Biochemist: The target is a ribbon-helix-helix protein, CopG domain-containing, with this sequence: MPIYPFHIPEELYAQARKYADKHDITIAEAIRQFMRNELSNPTLNQRLASVESVVSASWDILKDHQKTFTAAKRIDIDLFNIAKKLSAEVVALRRDITRLGKRG

The starting minibinder is: SLSEKLEEYAEKLEEVAEKLEELAEKTEDPETKKSAESLASFLKSLINLVRETVLKHPKVSPKTKLIFIYLMEQSIELGKIYITPASKKIAAQ

In silico complex, binder last:
């Protein structure tokens, strides 16, 4: 069952070959290990971009609600949920950055 | 008042965003530049959201204002983490 490497960029394939040779495993196993790590550990920049995207999407939702005849109560609920979601993401970012030792 | 606290934190966020922009301009590391720019952009977007919605709509509940204050506090501290490691790295050169 050749799961890999037909989907892997050339540079990553070279890294996988070097890793496989060093650890006396197949290239397929090296690629599986790389993919498990990538799926489990999004980069810091990806997480920052995700948080920015949430704020941007929140503007779109709020603009849509402002066009309706509905009461300001809906706006309050949306703002509360947006802040709750963003708070959780920012707190997680702070915790993870601190654990990585960049703050010392 | 909660609205006064929100404005206070908006001002602090603006200061942190400016420092992140300065870091992005001064650094020669492209990765640090991208990180500082992304975080500054997030802080500016958050400030704008608070000023244009939370502070402008008279029926925003105290509960909602409190969660935004919490969010802003956490965002200030996140920005400080980024400024501190970059400043330390530059000084160690």
């Amino acid at each position: 069952m050749p799961i890999y490497p037909f989907h892997i960029p050339e540079e990553l394939y070279a890294q996988a070959r070097k890793y496989a040779d060093k650890h006396d495993i197949t290239i397929a196993e090296a690629i599986r290990q790389f993919m498990r790590n990538e799926l489990s550990n999004p980069t810091l920049n990806q997480r920052l971009a995700s948080v920015e995207s949430v704020v941007s999407a929140s503007w779109d939702i709020l603009k849509d609600h402002q066009k309706t005849f509905t009461a300001a109560k809906r706006i309050d609920i949306d703002l509360f949920n947006i802040a709750k979601k963003l708070s959780a993401e920012v707190v997680a970012l702070r915790r993870d950055i601190t654990r990585l030792g960049k703050r010392g | 008042s909660l609205s006064e606290k929100l404005e206070e934190y908006a001002e602090k966020l603006e200061e942190v965003a400016e420092k992140l922009e300065e870091l992005a301009e001064k650094t020669e590391d492209p990765e640090t530049k991208k990180s500082a720019e992304s975080l500054a952009s997030f802080l500016k977007s958050l400030i704008n959201l608070v000023r244009e919605t939370v502070l402008k709509h008279p029926k925003v509940s105290p509960k909602t204002k409190l969660i935004f204050i919490y969010l802003m506090e956490q965002s200030i501290e996140l920005g400080k983490i980024y400024i501190t490691p970059a400043s330390k790295k530059i000084a160690a050169q």

Structural biologist: All the structures and outcomes here are computed predictions, and none has been tested by experiment.

Biochemist: Say whether editing the binder with L39K, L49F, E77H and P85Y raises binding.

Structural biologist: It doesn't; predicted binding falls sharply. Originally, binder L49 rests against target W59, E77 lies against target R94, L39 grazes target L48, and P85 has no lasting contact. The new design cannot be placed reliably, so no single edit can be blamed. The starting design remains our reference.

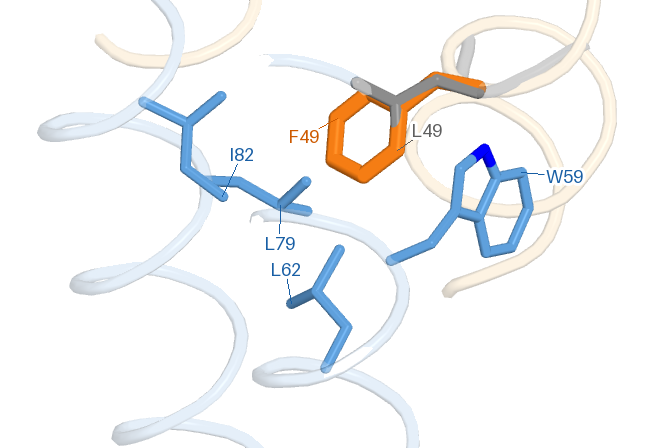
L49F, laid onto the earlier pose near target W59, L62, L79 and I82, with the old side chain gray, the new one orange and target residues blue. Throughout, dashed lines are the polar contacts of just the one model drawn; the description keeps to bonds found in a majority of the models.

Biochemist: Do T32M and L66K improve binding to the target?

Structural biologist: Yes, in the prediction, and this design becomes the reference. Neither position touches the target steadily before or after. Elsewhere, binder S35 loses a hydrogen bond to target N45, and binder Y82 loosens from target I97, so the contacts don't explain the gain.

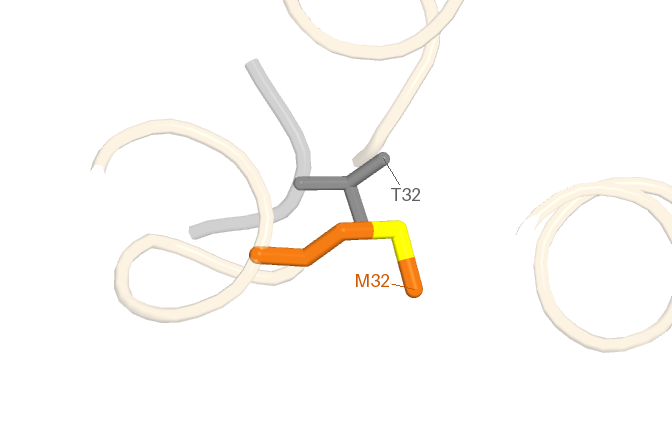
T32M, with no target residue close enough to draw.

Biochemist: Is the design with E31K, E52Q, F68W and Q74K a stronger binder?

Structural biologist: No, it's predicted to be weaker, and it sits differently. Binder position 31 trades a hydrogen bond to target N45 for contact with D96 and R99, while position 52 leaves target W59. The larger ring at 68 moves from target L79 and A83 to I75, D78, L79 and I82. Position 74 gives up target V91 and a hydrogen bond to R94, which may repel the lysine, and only skims L86.

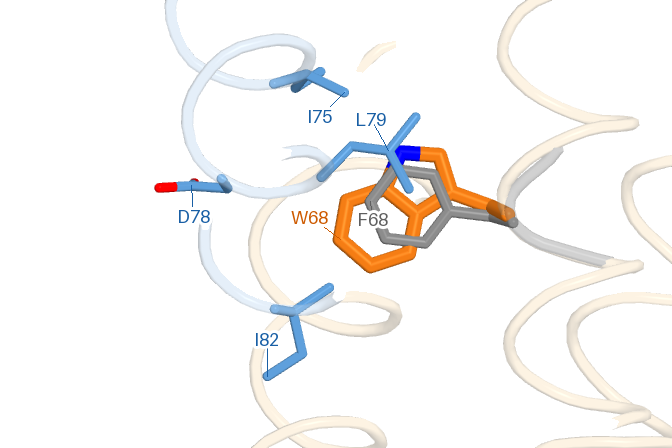
F68W among target I75, D78, L79 and I82, with the old binder laid onto the new pose.

Biochemist: What would you expect from S38T, F42I, S75G and Y82D?

Structural biologist: Expect much weaker binding. In the reference, binder F42 nestles among target V51, E52, V55 and V90, S38 meets target L48, and S75 and Y82 brush target V90 and I97, respectively. No dependable pose emerges after the edits. Losing two aromatic rings and putting a flexible glycine in a helix could both contribute.

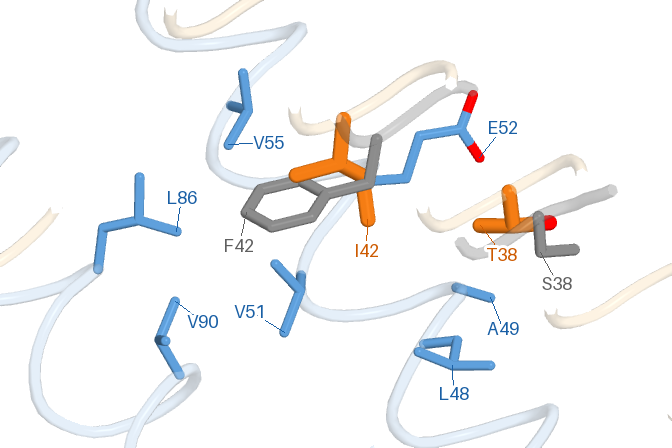
F42I and S38T near target L48, V51, E52, V55 and V90.

Biochemist: Does the design with S35L and L71Y bind less or more avidly than the reference?

Structural biologist: Far less avidly, by prediction, and its placement is uncertain. Beforehand, binder S35 makes a backbone hydrogen bond to target N45, and binder L71 fits among target A83, L86, S87 and V90. Tyrosine may be too bulky for that spot, though the two edits aren't separated.

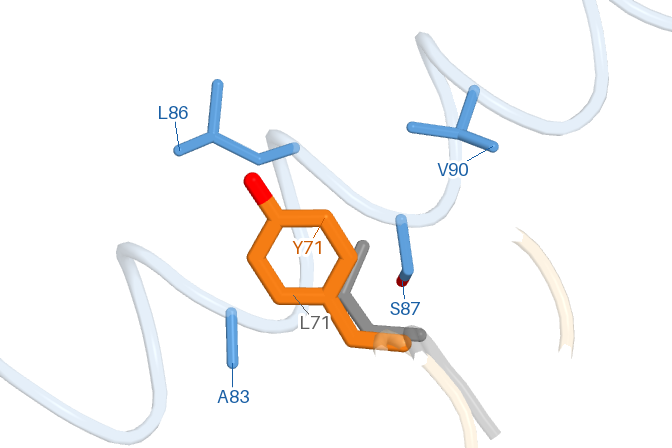
L71Y beside target A83, L86, S87 and V90.

Biochemist: Would F42P with Y70L bind more weakly than the reference, or more strongly?

Structural biologist: Much more weakly, the model suggests. Proline at 42 keeps target E52 and V55 but loses V51 and V90, and probably distorts the binder's second helix. Leucine at 70 only grazes target S87, where tyrosine covers S87 and V91. Other contacts with target V55 and W59 disappear, and binder Q74 switches its hydrogen bond from target R94 to S87.

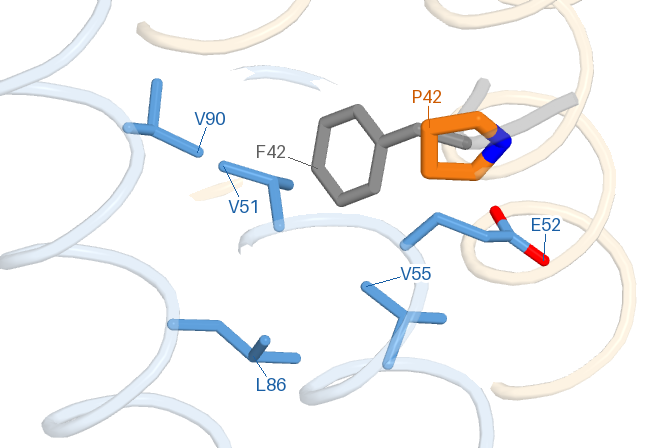
F42P near target V51, E52, V55, L86 and V90.

Biochemist: Say whether S45E with K63F raises binding.

Structural biologist: It doesn't; computed binding drops steeply, with no trustworthy pose. In the reference, binder S45 touches target V55 and hydrogen-bonds to target E52, while binder K63 lies along target F80. Glutamate at 45 would face another acid, so repulsion is a plausible contributor.

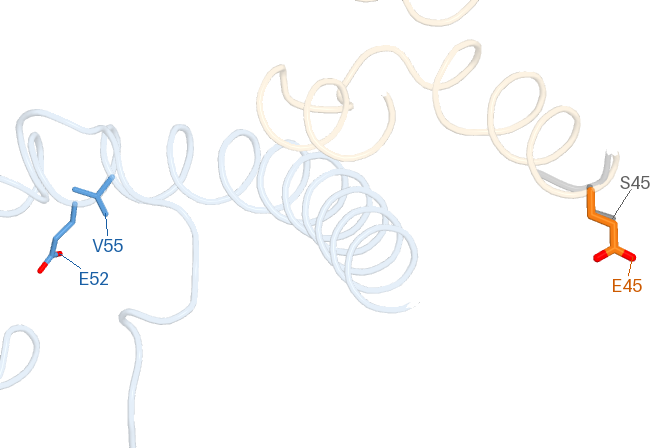
S45E beside target E52 and V55.

Biochemist: Do L78M and I81Q improve binding?

Structural biologist: Yes, predicted binding improves, and both edits join the reference. They sit in the binder's third helix. Methionine at 78 keeps leucine's partners, target V90, L93, R94 and I97. At 81, packing against target R94 and I97 gives way to hydrogen bonds with R94 and T98. Glutamine's amide may suit this polar rim of a hydrophobic patch.

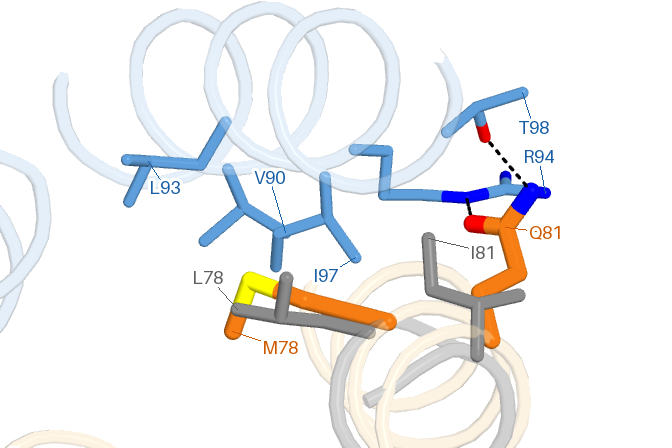
L78M and I81Q with target V90, L93, R94, I97 and T98.

Biochemist: Is the design with S35A, N48S, V60I and M78L a stronger binder?

Structural biologist: No, it's predicted to bind about as well, so the reference stays. Binder position 35 keeps its backbone hydrogen bond to target N45, 48 still skims target W59, and 60 brushes target I75 as well as D76 and L79. Leucine at 78 has the same partners as methionine, and binder Q81 gains contact with target R94. This hints that either side chain serves at 78.

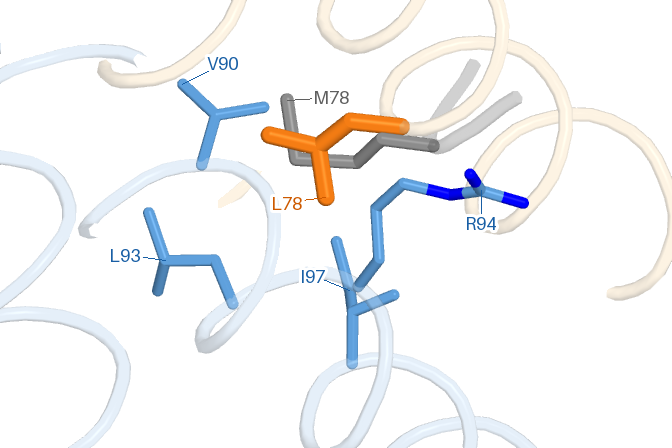
M78L against target V90, L93, R94 and I97.

Biochemist: What would you expect if L46V and Q74V were applied?

Structural biologist: Expect weaker binding. Binder position 46 loses its light touch on target V55. Valine at 74 meets target V90 instead of V91 and cannot make glutamine's hydrogen bond to R94. Binder V54 and L71 also lose packing, although binder T64 gains a hydrogen bond to the backbone of target D76. The losses seem to outweigh that gain.

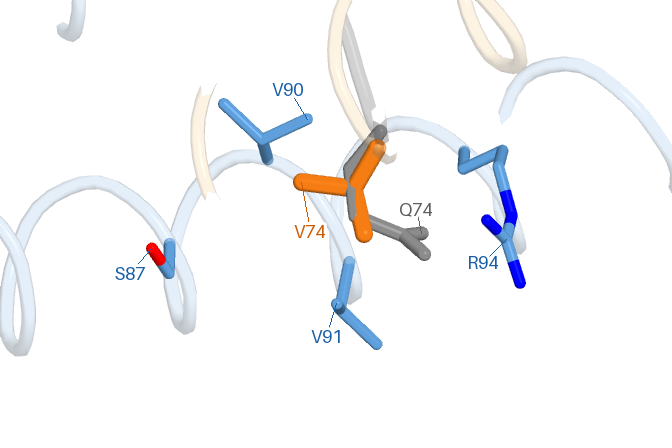
Q74V near target S87, V90, V91 and R94.

Biochemist: With K44V, R51S, H57Y and Q81L, does the design bind less or more avidly?

Structural biologist: Far less avidly in the model, which finds no convincing pose. In the reference, binder K44 and R51 have no steady partners, loop residue H57 leans on target A72 and I75, and Q81 hydrogen-bonds to target R94 and T98. Leucine's side chain cannot make those bonds, which may be part of the cost.

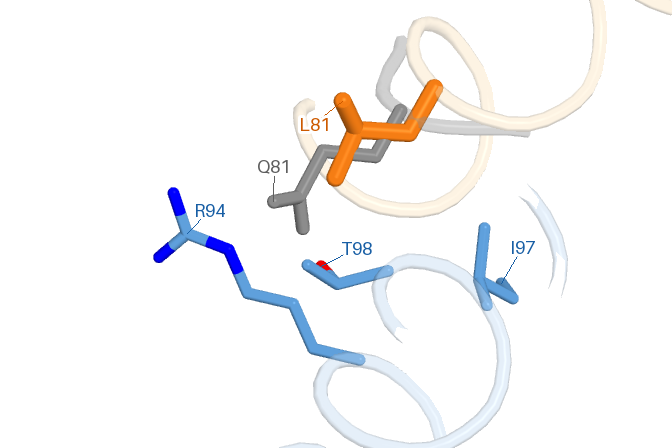
Q81L beside target R94, I97 and T98.

Biochemist: Would E18N with E52K make the binder weaker or stronger?

Structural biologist: Probably neither; the predictions are roughly equal, and the reference stands. Position 18, in the binder's first helix, has no steady contact either way. Binder E52 rests on target W59 and lysine doesn't, which suggests that contact is dispensable.

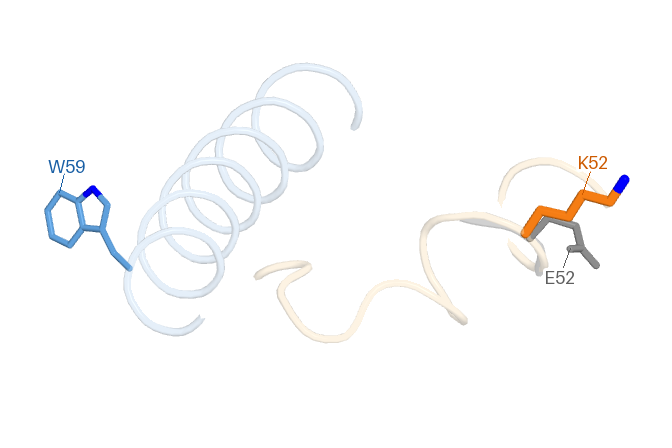
Binder edit E52K near target W59.

Biochemist: Say whether F42L, K44L, V54A and Y70F raise binding.

Structural biologist: They don't; modelled binding is far weaker, and the pose is unresolved. Before the edits, binder F42 sits among target V51, E52, V55 and V90, V54 meets target L79, Y70 meets target S87, and K44 has no regular partner. Shrinking the side chains at 42 and 54 plausibly leaves gaps in the hydrophobic packing.

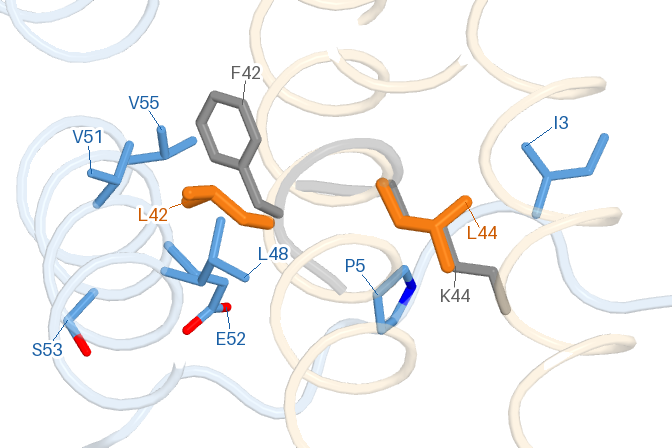
F42L and K44L, laid onto the earlier pose, with target residues including L48, V51, E52 and V55.

Biochemist: Do K34Q and S35E improve binding?

Structural biologist: No, they're predicted to be roughly neutral and aren't kept. Binder position 34 goes from grazing target N45 to resting against it, while 35 exchanges its backbone hydrogen bond to N45 for packing. One set of polar residues seems about as suitable as the other there.

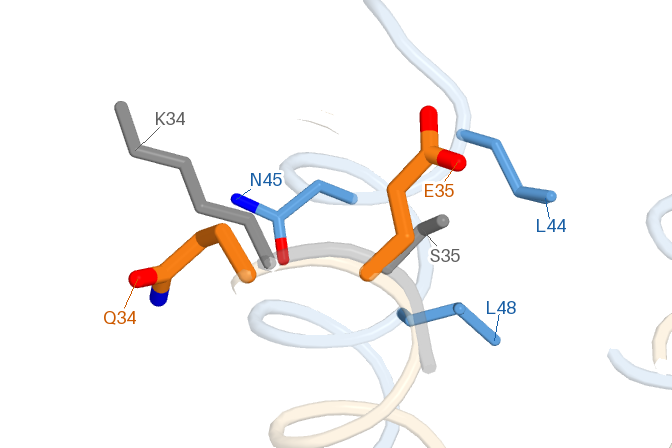
S35E and K34Q near target L44, N45 and L48.

Biochemist: Is the design with S35L, S38R, L49I and M78L a stronger binder?

Structural biologist: Yes, it's predicted to be stronger, and it becomes the reference. The pose shifts. Binder L35 leaves target N45 for D96, I97 and L100. Binder R38 leaves target L48, lies along L93 and forms salt bridges with E89 and D96. Binder I49 moves from target W59 to I82 and L86, while position 78 keeps its partners.

Elsewhere, binder D29 and E31 form salt bridges with target R103, and binder M32 now reaches target L100, though some packing on target L79 and F80 is lost. Matching charges around a hydrophobic strip probably favors this arrangement. No edit earns the credit alone, but S35L also appears in the poor design with L71Y, so its company evidently matters.

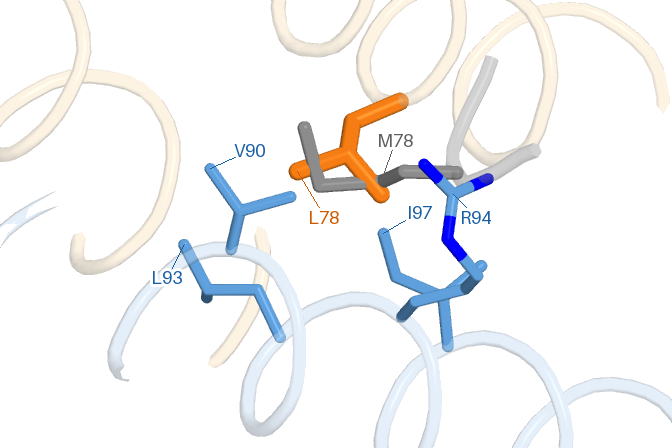
M78L with target V90, L93, R94 and I97.

Biochemist: What would you expect from M32R, R38Q, K59E and Y82R?

Structural biologist: Expect much weaker binding. Binder Q38 loses the salt bridges to target E89 and D96 and scarcely reaches L93. Binder R32 keeps target L100 and hydrogen-bonds to its backbone, but brings a positive charge close to R103. Binder R82 and Q81 lose their packing on target I97, while binder E59 keeps target A72 and adds I75. Poorer charge matching and thinner packing probably both count.

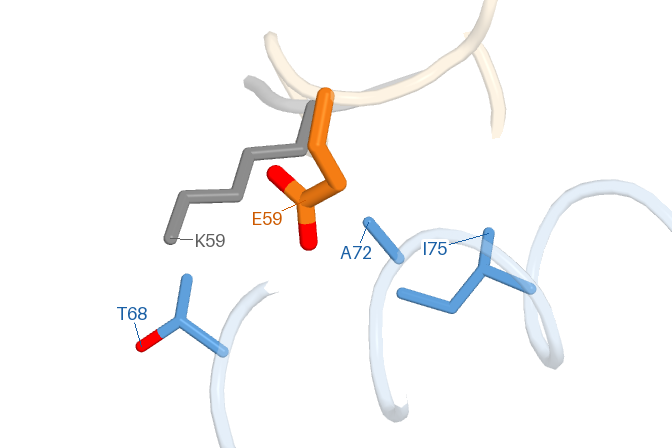
K59E near target T68, A72 and I75.

Biochemist: Does the design with V60I and L71E bind less or more avidly than the reference?

Structural biologist: Less avidly, according to the prediction. Binder position 60 touches target L79 either way. Glutamate at 71 keeps target S87 and hydrogen-bonds to it, but loses leucine's contacts with A83 and L86. A charge probably suits this largely nonpolar site poorly.

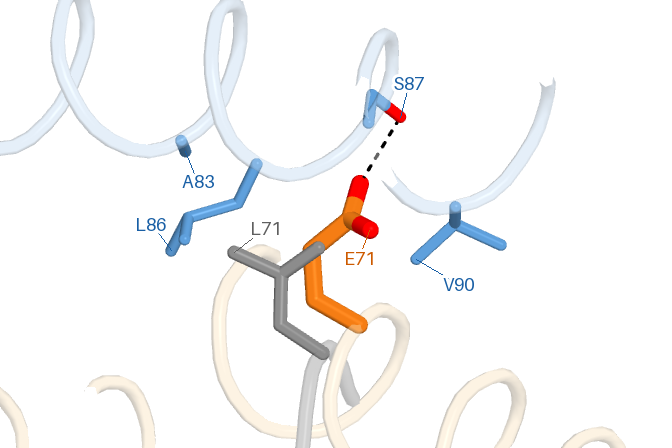
L71E beside target A83, L86, S87 and V90.

Biochemist: Which design comes out best overall?

Structural biologist: The one carrying T32M, S35L, S38R, L49I, L66K and I81Q, with leucine restored at 78. It's predicted to bind far better than the start, and its interface is modelled with confidence. Its sequence is: SLSEKLEEYAEKLEEVAEKLEELAEKTEDPEMKKLAERLASFLKSLINIVRETVLKHPKVSPKTKKIFIYLMEQSIELGKQYITPASKKIAAQ

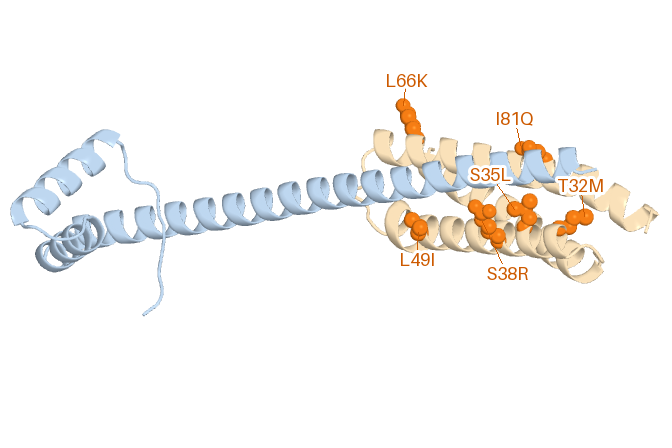
The whole final complex, with the target pale blue, the binder pale orange and side chains that differ from the start as orange spheres.

Biochemist: So what does this target want from a binder?

Structural biologist: The predictions favor a long hydrophobic face against the target's helical stretch from A72 to R103. In the binder's second helix, M32 and L35 cover target L100, F42 covers target L86, V90 and L93, and I49 meets target I82 and L86. In its third, I67, F68 and L71 cover the target from L79 to S87, and L78 and Y82 converge on target I97. Either leucine or methionine appears acceptable at 78.

Around that face, they favor complementary polar groups: arginine at binder 38 for target E89 and D96, acids at 29 and 31 for target R103, glutamines at 74 and 81 for target R94 and T98, and hydroxyls at 61 and 64 for target D76.

They disfavor designs that replace binder F42 with isoleucine, leucine or proline, put tyrosine or glutamate at 71, remove those glutamines or the arginine at 38, or place a positive charge at 32 beside target R103. Because the edits come in groups, and many precede the shift in pose, each preference remains an inference.